The target is a barstar family protein from Sphingomonadaceae.

Target sequence: MRTIELDASNWRSFPDFYEALLAGLGAPDWHGRNLDALIDSMVYGGINTIERPFRIQVIGVATAGKDAVDELRNAIVALVEEGAECVISGDCASIEIGPAGKAD

Starting binder: PETLAELLRRFAKGDGEAKEEILRLAREGDPEIRRRAIKALGHFVFDEEARAAMAEALEREPPSEADRRYLLRVLEEAQ

Predicted starting complex, target first:
Amino acid sequence: MRTIELDASNWRSFPDFYEALLAGLGAPDWHGRNLDALIDSMVYGGINTIERPFRIQVIGVATAGKDAVDELRNAIVALVEEGAECVISGDCASIEIGPAGKAD
Amino acid sequence: PETLAELLRRFAKGDGEAKEEILRLAREGDPEIRRRAIKALGHFVFDEEARAAMAEALEREPPSEADRRYLLRVLEEAQ
Repeated sequence: MRTIELDASNWRSFPDFYEALLAGLGAPDWHGRNLDALIDSMVYGGINTIERPFRIQVIGVATAGKDAVDELRNAIVALVEEGAECVISGDCASIEIGPAGKAD
Repeated sequence: PETLAELLRRFAKGDGEAKEEILRLAREGDPEIRRRAIKALGHFVFDEEARAAMAEALEREPPSEADRRYLLRVLEEAQ
């Protein structure tokens, strides 16, 4: 399973979250910076270089700006509703998107 | 049939026919296809018709609190 590590320690606001995450996923330049777009690309797939199954490991969360951490939490809530396994604990967070449930 | 990912890439290049097909999928078809098409429109929130389709979907199925806050942010930024 591919693991992408993101360092959140210098994130100030929610755009920093999207910049880091989308770069890690190899997203196209036109990728939307919102939760619907994340679900489309991370759960349904087909547009990022990184395809499921994959894991996002975020470190340095404790020193990140509140706005950025709030958006990380919003993404986690949305992705868990789509079947992702996500954890936030202490200075770390993880998002795991398992194999596609069926042939697409 | 062309996948949503293929349609998205064409729409990103300015293909109006791809845009119309995504919008059709978002309005018509079974609920799962509509839901996936609405998520895909999140890539193009600056497009007036994409925003209209997303707003219409909100009225049909009120979102959770987290989704509501996110959608309000998206709609505000598109202004």

Every structure and every effect on binding here is a computed best guess, and none has been measured.

## H43→W

Is a colleague right to expect the H43→W mutant to bind more poorly than the starting binder, our reference?

Prediction: Yes, far more poorly. In the binder's third helix, H43 nestles among target residues W30, H31, A37, D40 and I47, hydrogen bonding to D40 and the G32 backbone. The mutant has no reliable placement on the target. Tryptophan is probably too bulky and cannot reproduce both bonds. H43 stays.

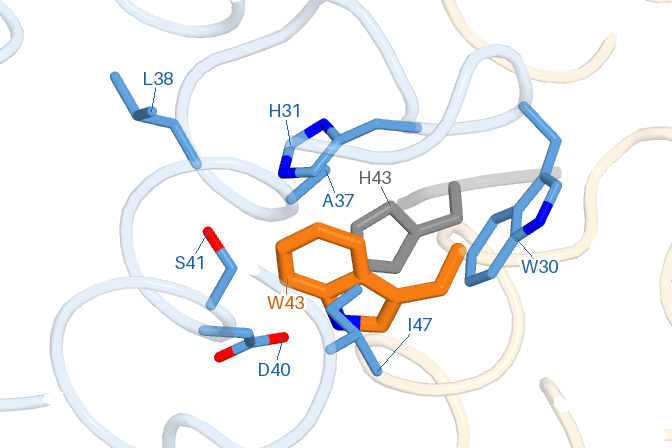
H43→W near target W30, H31 and D40, with the old side chain gray, the new one orange and target residues blue. These views use one predicted model apiece and draw its polar contacts as dashes; the text counts only contacts that most of the models share.

## M54→V and R73→K

Would M54→V with R73→K likely compromise the binder's hold?

Prediction: Yes, severely. In the reference, M54 of helix 4 grazes target D36, while R73 of helix 5 forms a salt bridge with target E71. No convincing complex emerges afterwards. The shorter lysine may reach less well, or valine may unsettle its helix, but these effects cannot be separated. Neither change is kept.

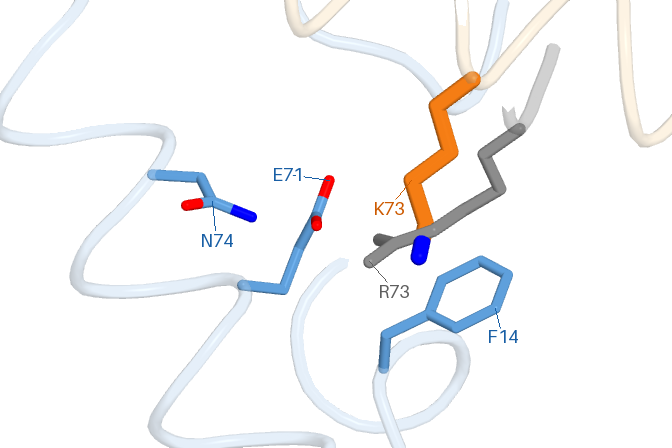
R73→K overlaid on the reference pose, near target F14, E71 and N74.

## K39→E and Y70→F

Is the mutant with K39→E and Y70→F a weaker or stronger partner?

Prediction: Much weaker, it appears. Binder K39, in helix 3, lies against target I39 and Y44 and pairs with D36. Binder Y70, in helix 5, touches target L35 and hydrogen bonds to N34 and the D36 backbone. The mutant's position is uncertain. Glutamate may be repelled by the acidic surface, and phenylalanine lacks tyrosine's hydroxyl, so either could contribute. Both are discarded.

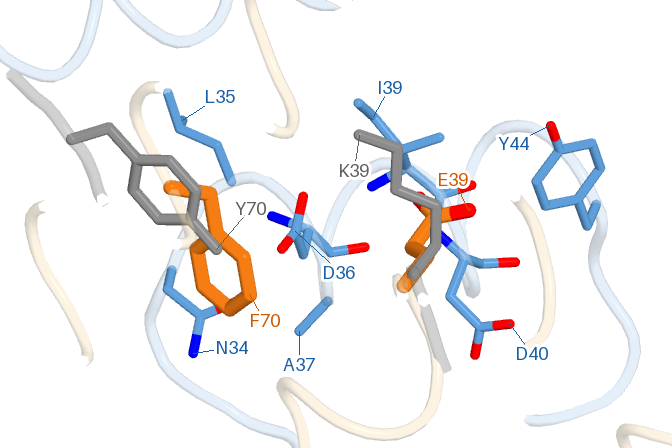
K39→E and Y70→F overlaid on the reference pose, near target N34, D36 and Y44.

## R35→M and H43→K

Tighter or looser binding after R35→M and H43→K?

Prediction: Far looser. Binder R35, in helix 3, hydrogen bonds to target Y44 and forms a salt bridge with E82, and methionine can replace neither link. Lysine, meanwhile, lacks the ring that binder H43 sets against target W30. Either loss might explain why no dependable binding mode appears. The reference stands.

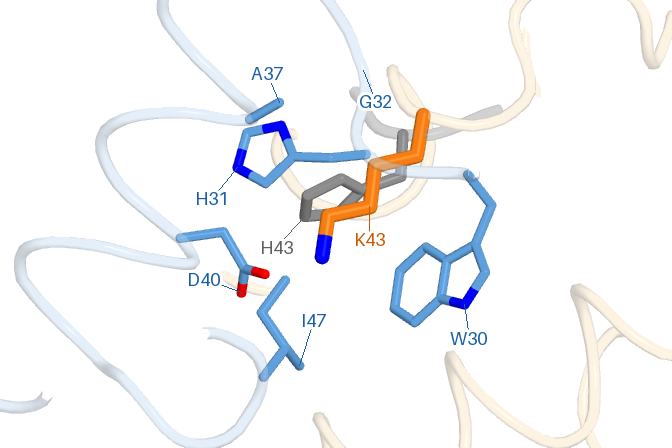
H43→K overlaid on the reference pose, near target W30, G32 and D40.

## R35→N and A40→N

A colleague expects poorer binding with R35→N and A40→N. Do you agree?

Prediction: Binding is indeed much poorer. Asparagine is neutral and probably too short to replace binder R35 at target Y44 and E82. Binder A40, also in helix 3, only brushes target D40, and a larger side chain might crowd it. Without a trustworthy model of the mutant complex, the blame stays undivided. Both changes are dropped.

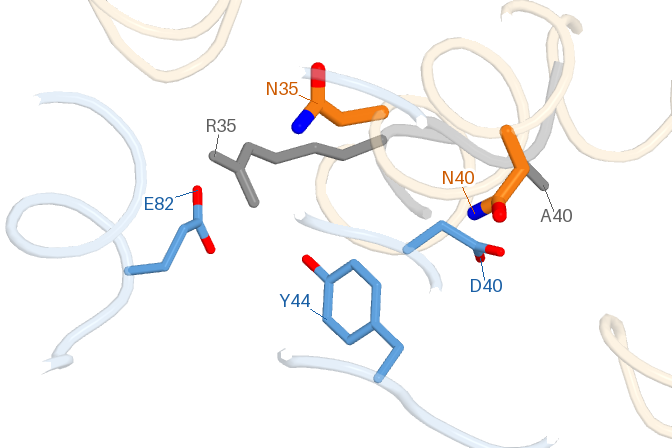
R35→N and A40→N overlaid on the reference pose, near target D40, Y44 and E82.

## F44→M and V45→R

Would F44→M with V45→R likely weaken the binder's grip?

Prediction: Yes, greatly. Both sit in a binder loop, where F44 leans on target W30 and V45 skims target N34. The mutant finds no clear docking position. Losing the contact between aromatic rings may matter, as may introducing a long, charged arginine. Neither change goes forward.

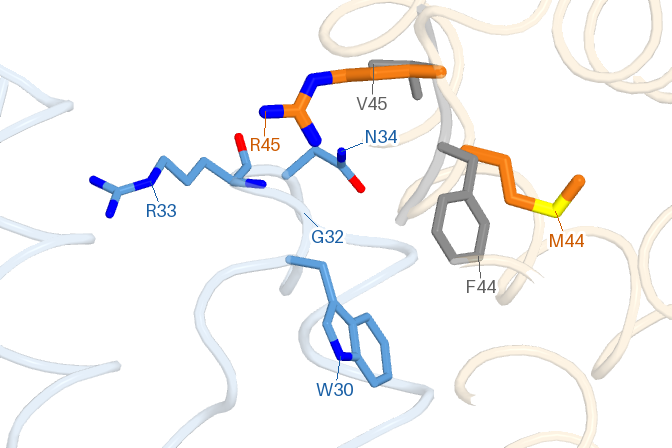
F44→M and V45→R overlaid on the reference pose, near target W30, R33 and N34.

## K39→R

Does K39→R make a weaker or stronger partner?

Prediction: Apparently neither. Arginine preserves lysine's contacts with target D36, I39 and Y44, including the D36 salt bridge, and adds a bridge to E82. However, binder Y70 loses its hydrogen bond to the target D36 backbone. Gain and loss may cancel, and the reference keeps K39.

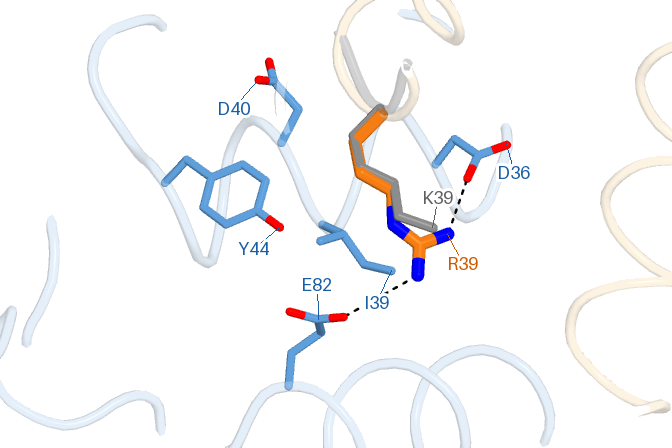
K39→R beside target D36, I39, Y44 and E82.

## L23→I and K39→Y

Tighter or looser after L23→I and K39→Y?

Prediction: Neither, really. Binder position 23, in helix 2, has no lasting target contact either way. Y39 gives up the salt bridge but still touches target D36, I39 and Y44, adding contact with D40 and a hydrogen bond to E82. Binder R35 loses its bond to target Y44. Positive charge at 39 thus seems dispensable when other contacts compensate. The reference is unchanged.

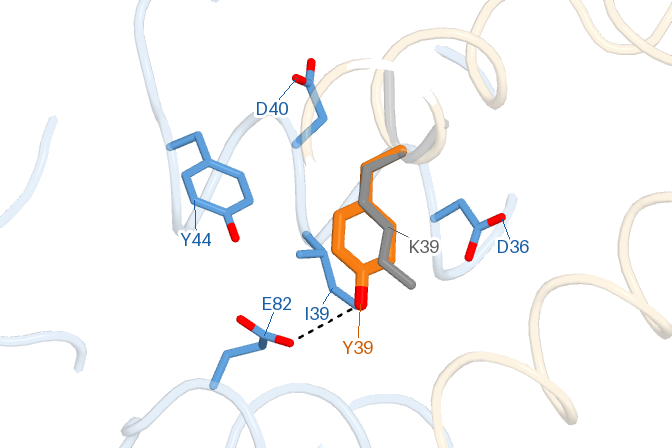
K39→Y beside target D36, D40, Y44 and E82.

## H43→K and D67→Y

Is it true, as a colleague suspects, that the mutant with H43→K and D67→Y binds more poorly?

Prediction: Yes, by a wide margin. Binder D67, in helix 5, sits near the similarly charged target E81, so a neutral residue could ease repulsion. Yet the mutant cannot be placed with confidence. Losing the binder's H43 ring is a plausible cause, although tyrosine's own effect is unknown. Neither is retained.

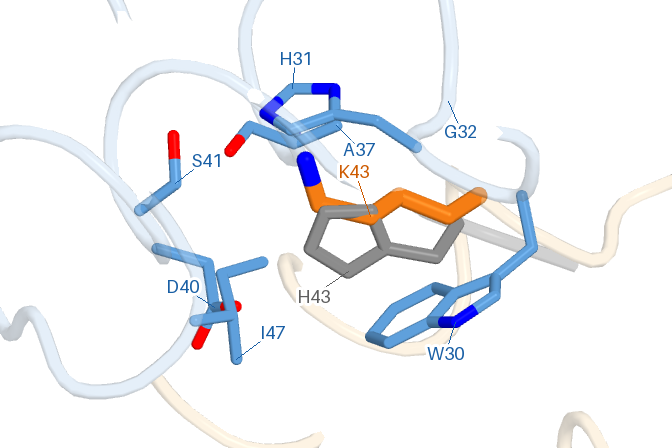
H43→K overlaid on the reference pose, near target W30, D40 and S41.

## P1→S

Would P1→S likely compromise the hold on the target?

Prediction: Unlikely; the hold would probably tighten. Neither proline nor serine at the binder's N terminus makes sustained contact with the target, and binder Y70 even loses its hydrogen bond to the target D36 backbone. The contacts do not explain the gain. This mutant becomes the reference.

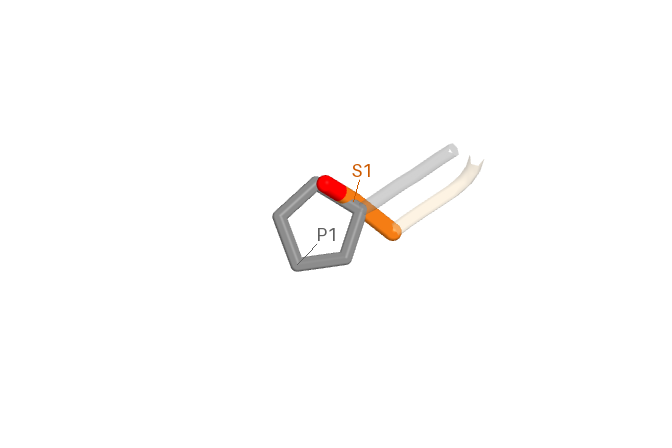
P1→S, with no target residue near enough to draw.

## F46→D and P63→L

With F46→D and P63→L added, is the binder a weaker or stronger partner?

Prediction: Stronger, it appears. Both positions lie in binder loops and have no steady hold on the target before or after. Relative to the reference, binder Y70 gains contact with target A78, binder R73 gains a salt bridge to target E71, and binder D67 is no longer near target E81. Binder K39 and H43 lose their packing against target Y44 and D40, respectively. An indirect adjustment of the fit seems possible, but neither change can claim it alone. Both join P1→S in the reference.

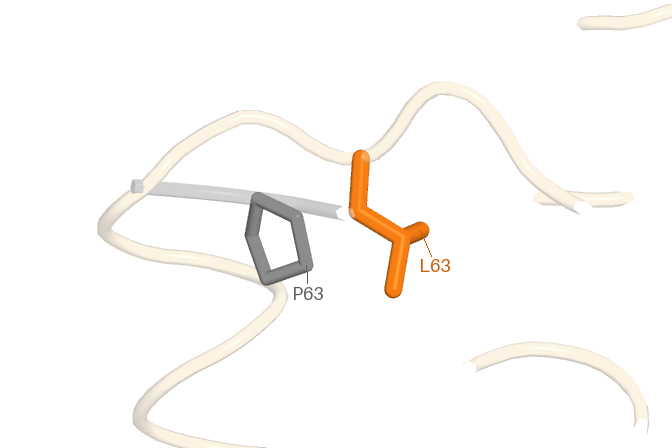
P63→L, with the old binder overlaid on the new pose and no target residue near enough to draw.

## R36→L

Tighter or looser binding after R36→L?

Prediction: Much looser. Binder R36, in helix 3, rests against target Y44, and with leucine no credible bound arrangement emerges. Arginine's length and charge may suit this aromatic ring and its acidic surroundings better than a short, branched hydrocarbon does. R36 stays.

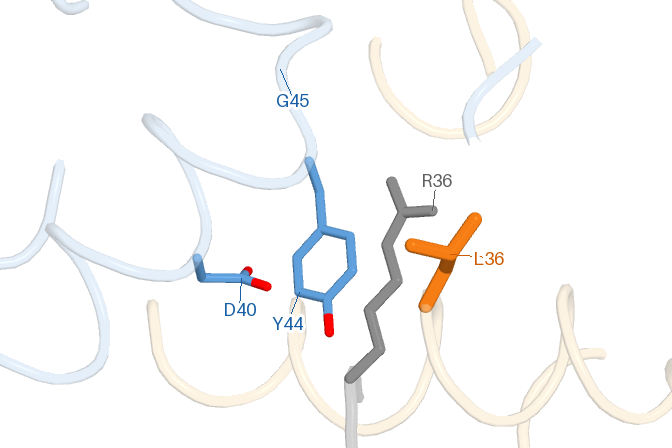
R36→L beside target D40, Y44 and G45.

## Y70→W and E77→V

My colleague thinks Y70→W with E77→V binds more poorly than the reference. What is your opinion?

Prediction: Binding is comparable. In the current reference, Y70 touches target L35 and A78 and hydrogen bonds to E81. Tryptophan keeps that packing and trades the bond for contact with target N74 and V77, perhaps an even exchange. Further along helix 5, valine loses binder E77's glancing contact with target F14. Neither change is adopted.

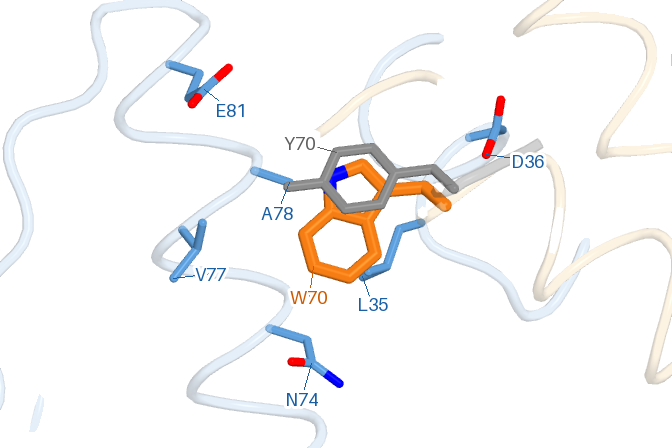
Y70→W beside target L35, N74, V77, A78 and E81.

## L71→A

Would L71→A likely loosen the binder's hold?

Prediction: Yes, it likely would. Binder L71, in helix 5, only just reaches target D36, and alanine loses that touch. Binder K39 and H43 regain packing against target Y44 and D40, but binder Y70 leaves target A78 and binder D67 again approaches target E81. Leucine's bulk may help position the helix. L71 is kept.

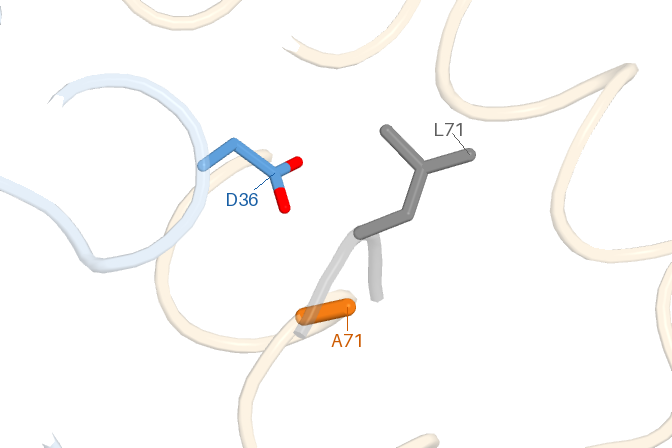
L71→A beside target D36.

## H43→M

Is the H43→M mutant a weaker or stronger partner?

Prediction: Far weaker, it appears. Methionine could offer packing near target W30 and I47, but cannot replace histidine's hydrogen bonds to target D40 and the G32 backbone. No well-defined complex results, suggesting that hydrophobic filling is not enough here. H43 remains.

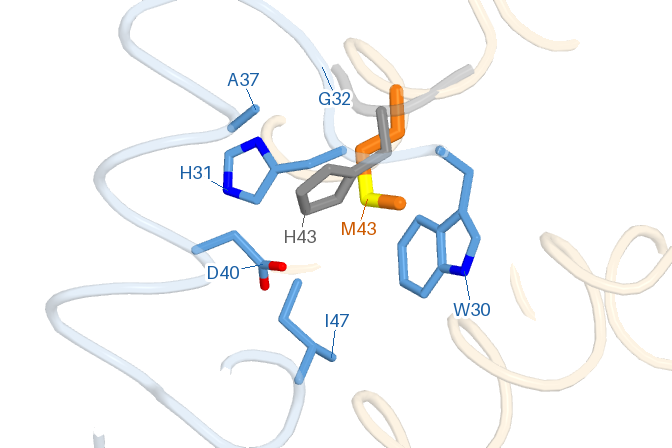
H43→M overlaid on the reference pose, near target W30, G32, D40 and I47.

## L8→Q and H43→Q

Tighter or looser after L8→Q and H43→Q?

Prediction: Very much looser. Binder L8, in helix 1, and H43 both lie against target W30, and the mutant has no secure placement. Glutamine can form hydrogen bonds, but lacks histidine's ring at 43 and makes a hydrophobic contact polar at 8. Either could be responsible, and both are set aside.

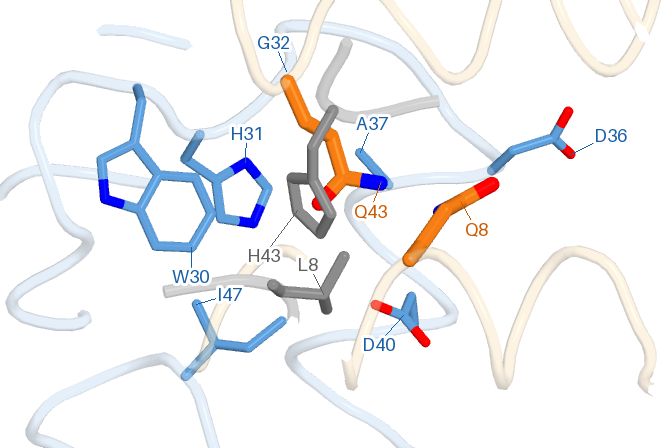
L8→Q and H43→Q beside target W30, H31, D40 and I47.

## What the predictions favor

The best design carries P1→S, F46→D and P63→L and is predicted to bind far better than the start, although none of these residues consistently touches the target.

Final binder: SETLAELLRRFAKGDGEAKEEILRLAREGDPEIRRRAIKALGHFVDDEEARAAMAEALEREPLSEADRRYLLRVLEEAQ

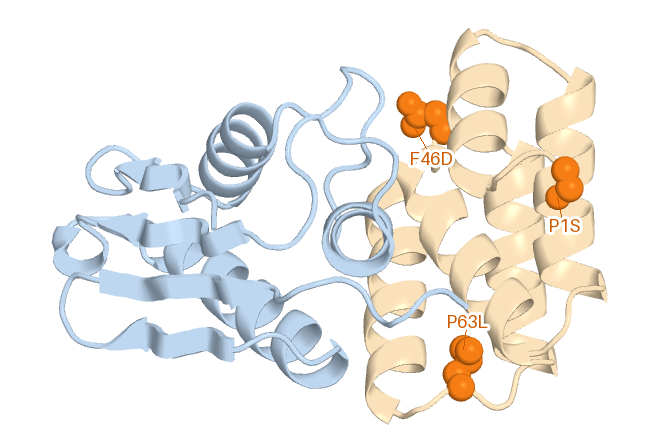
The final complex, with the target pale blue, the binder pale orange and side chains that differ from the start as orange spheres.

The predictions favor an interface centred on binder helix 3, above all H43, whose compact ring both packs near target W30 and hydrogen bonds to target G32 and D40. They also favor binder R36 against target Y44, and leucine over alanine at binder position 71. On the weaker evidence of paired changes, they support keeping binder R35 and R73 opposite target E82 and E71, and the binder's hydrophobic L8 and F44 around target W30.

There is more freedom at binder position 39, which accepts lysine, arginine or tyrosine, and at 70, where tyrosine or tryptophan appears to serve. Binder loops and the N terminus are worth varying where they do not engage the target. The predictions argue against replacing H43, putting leucine at 36 or trimming L71, and, more tentatively, against placing an acidic side chain opposite target D36.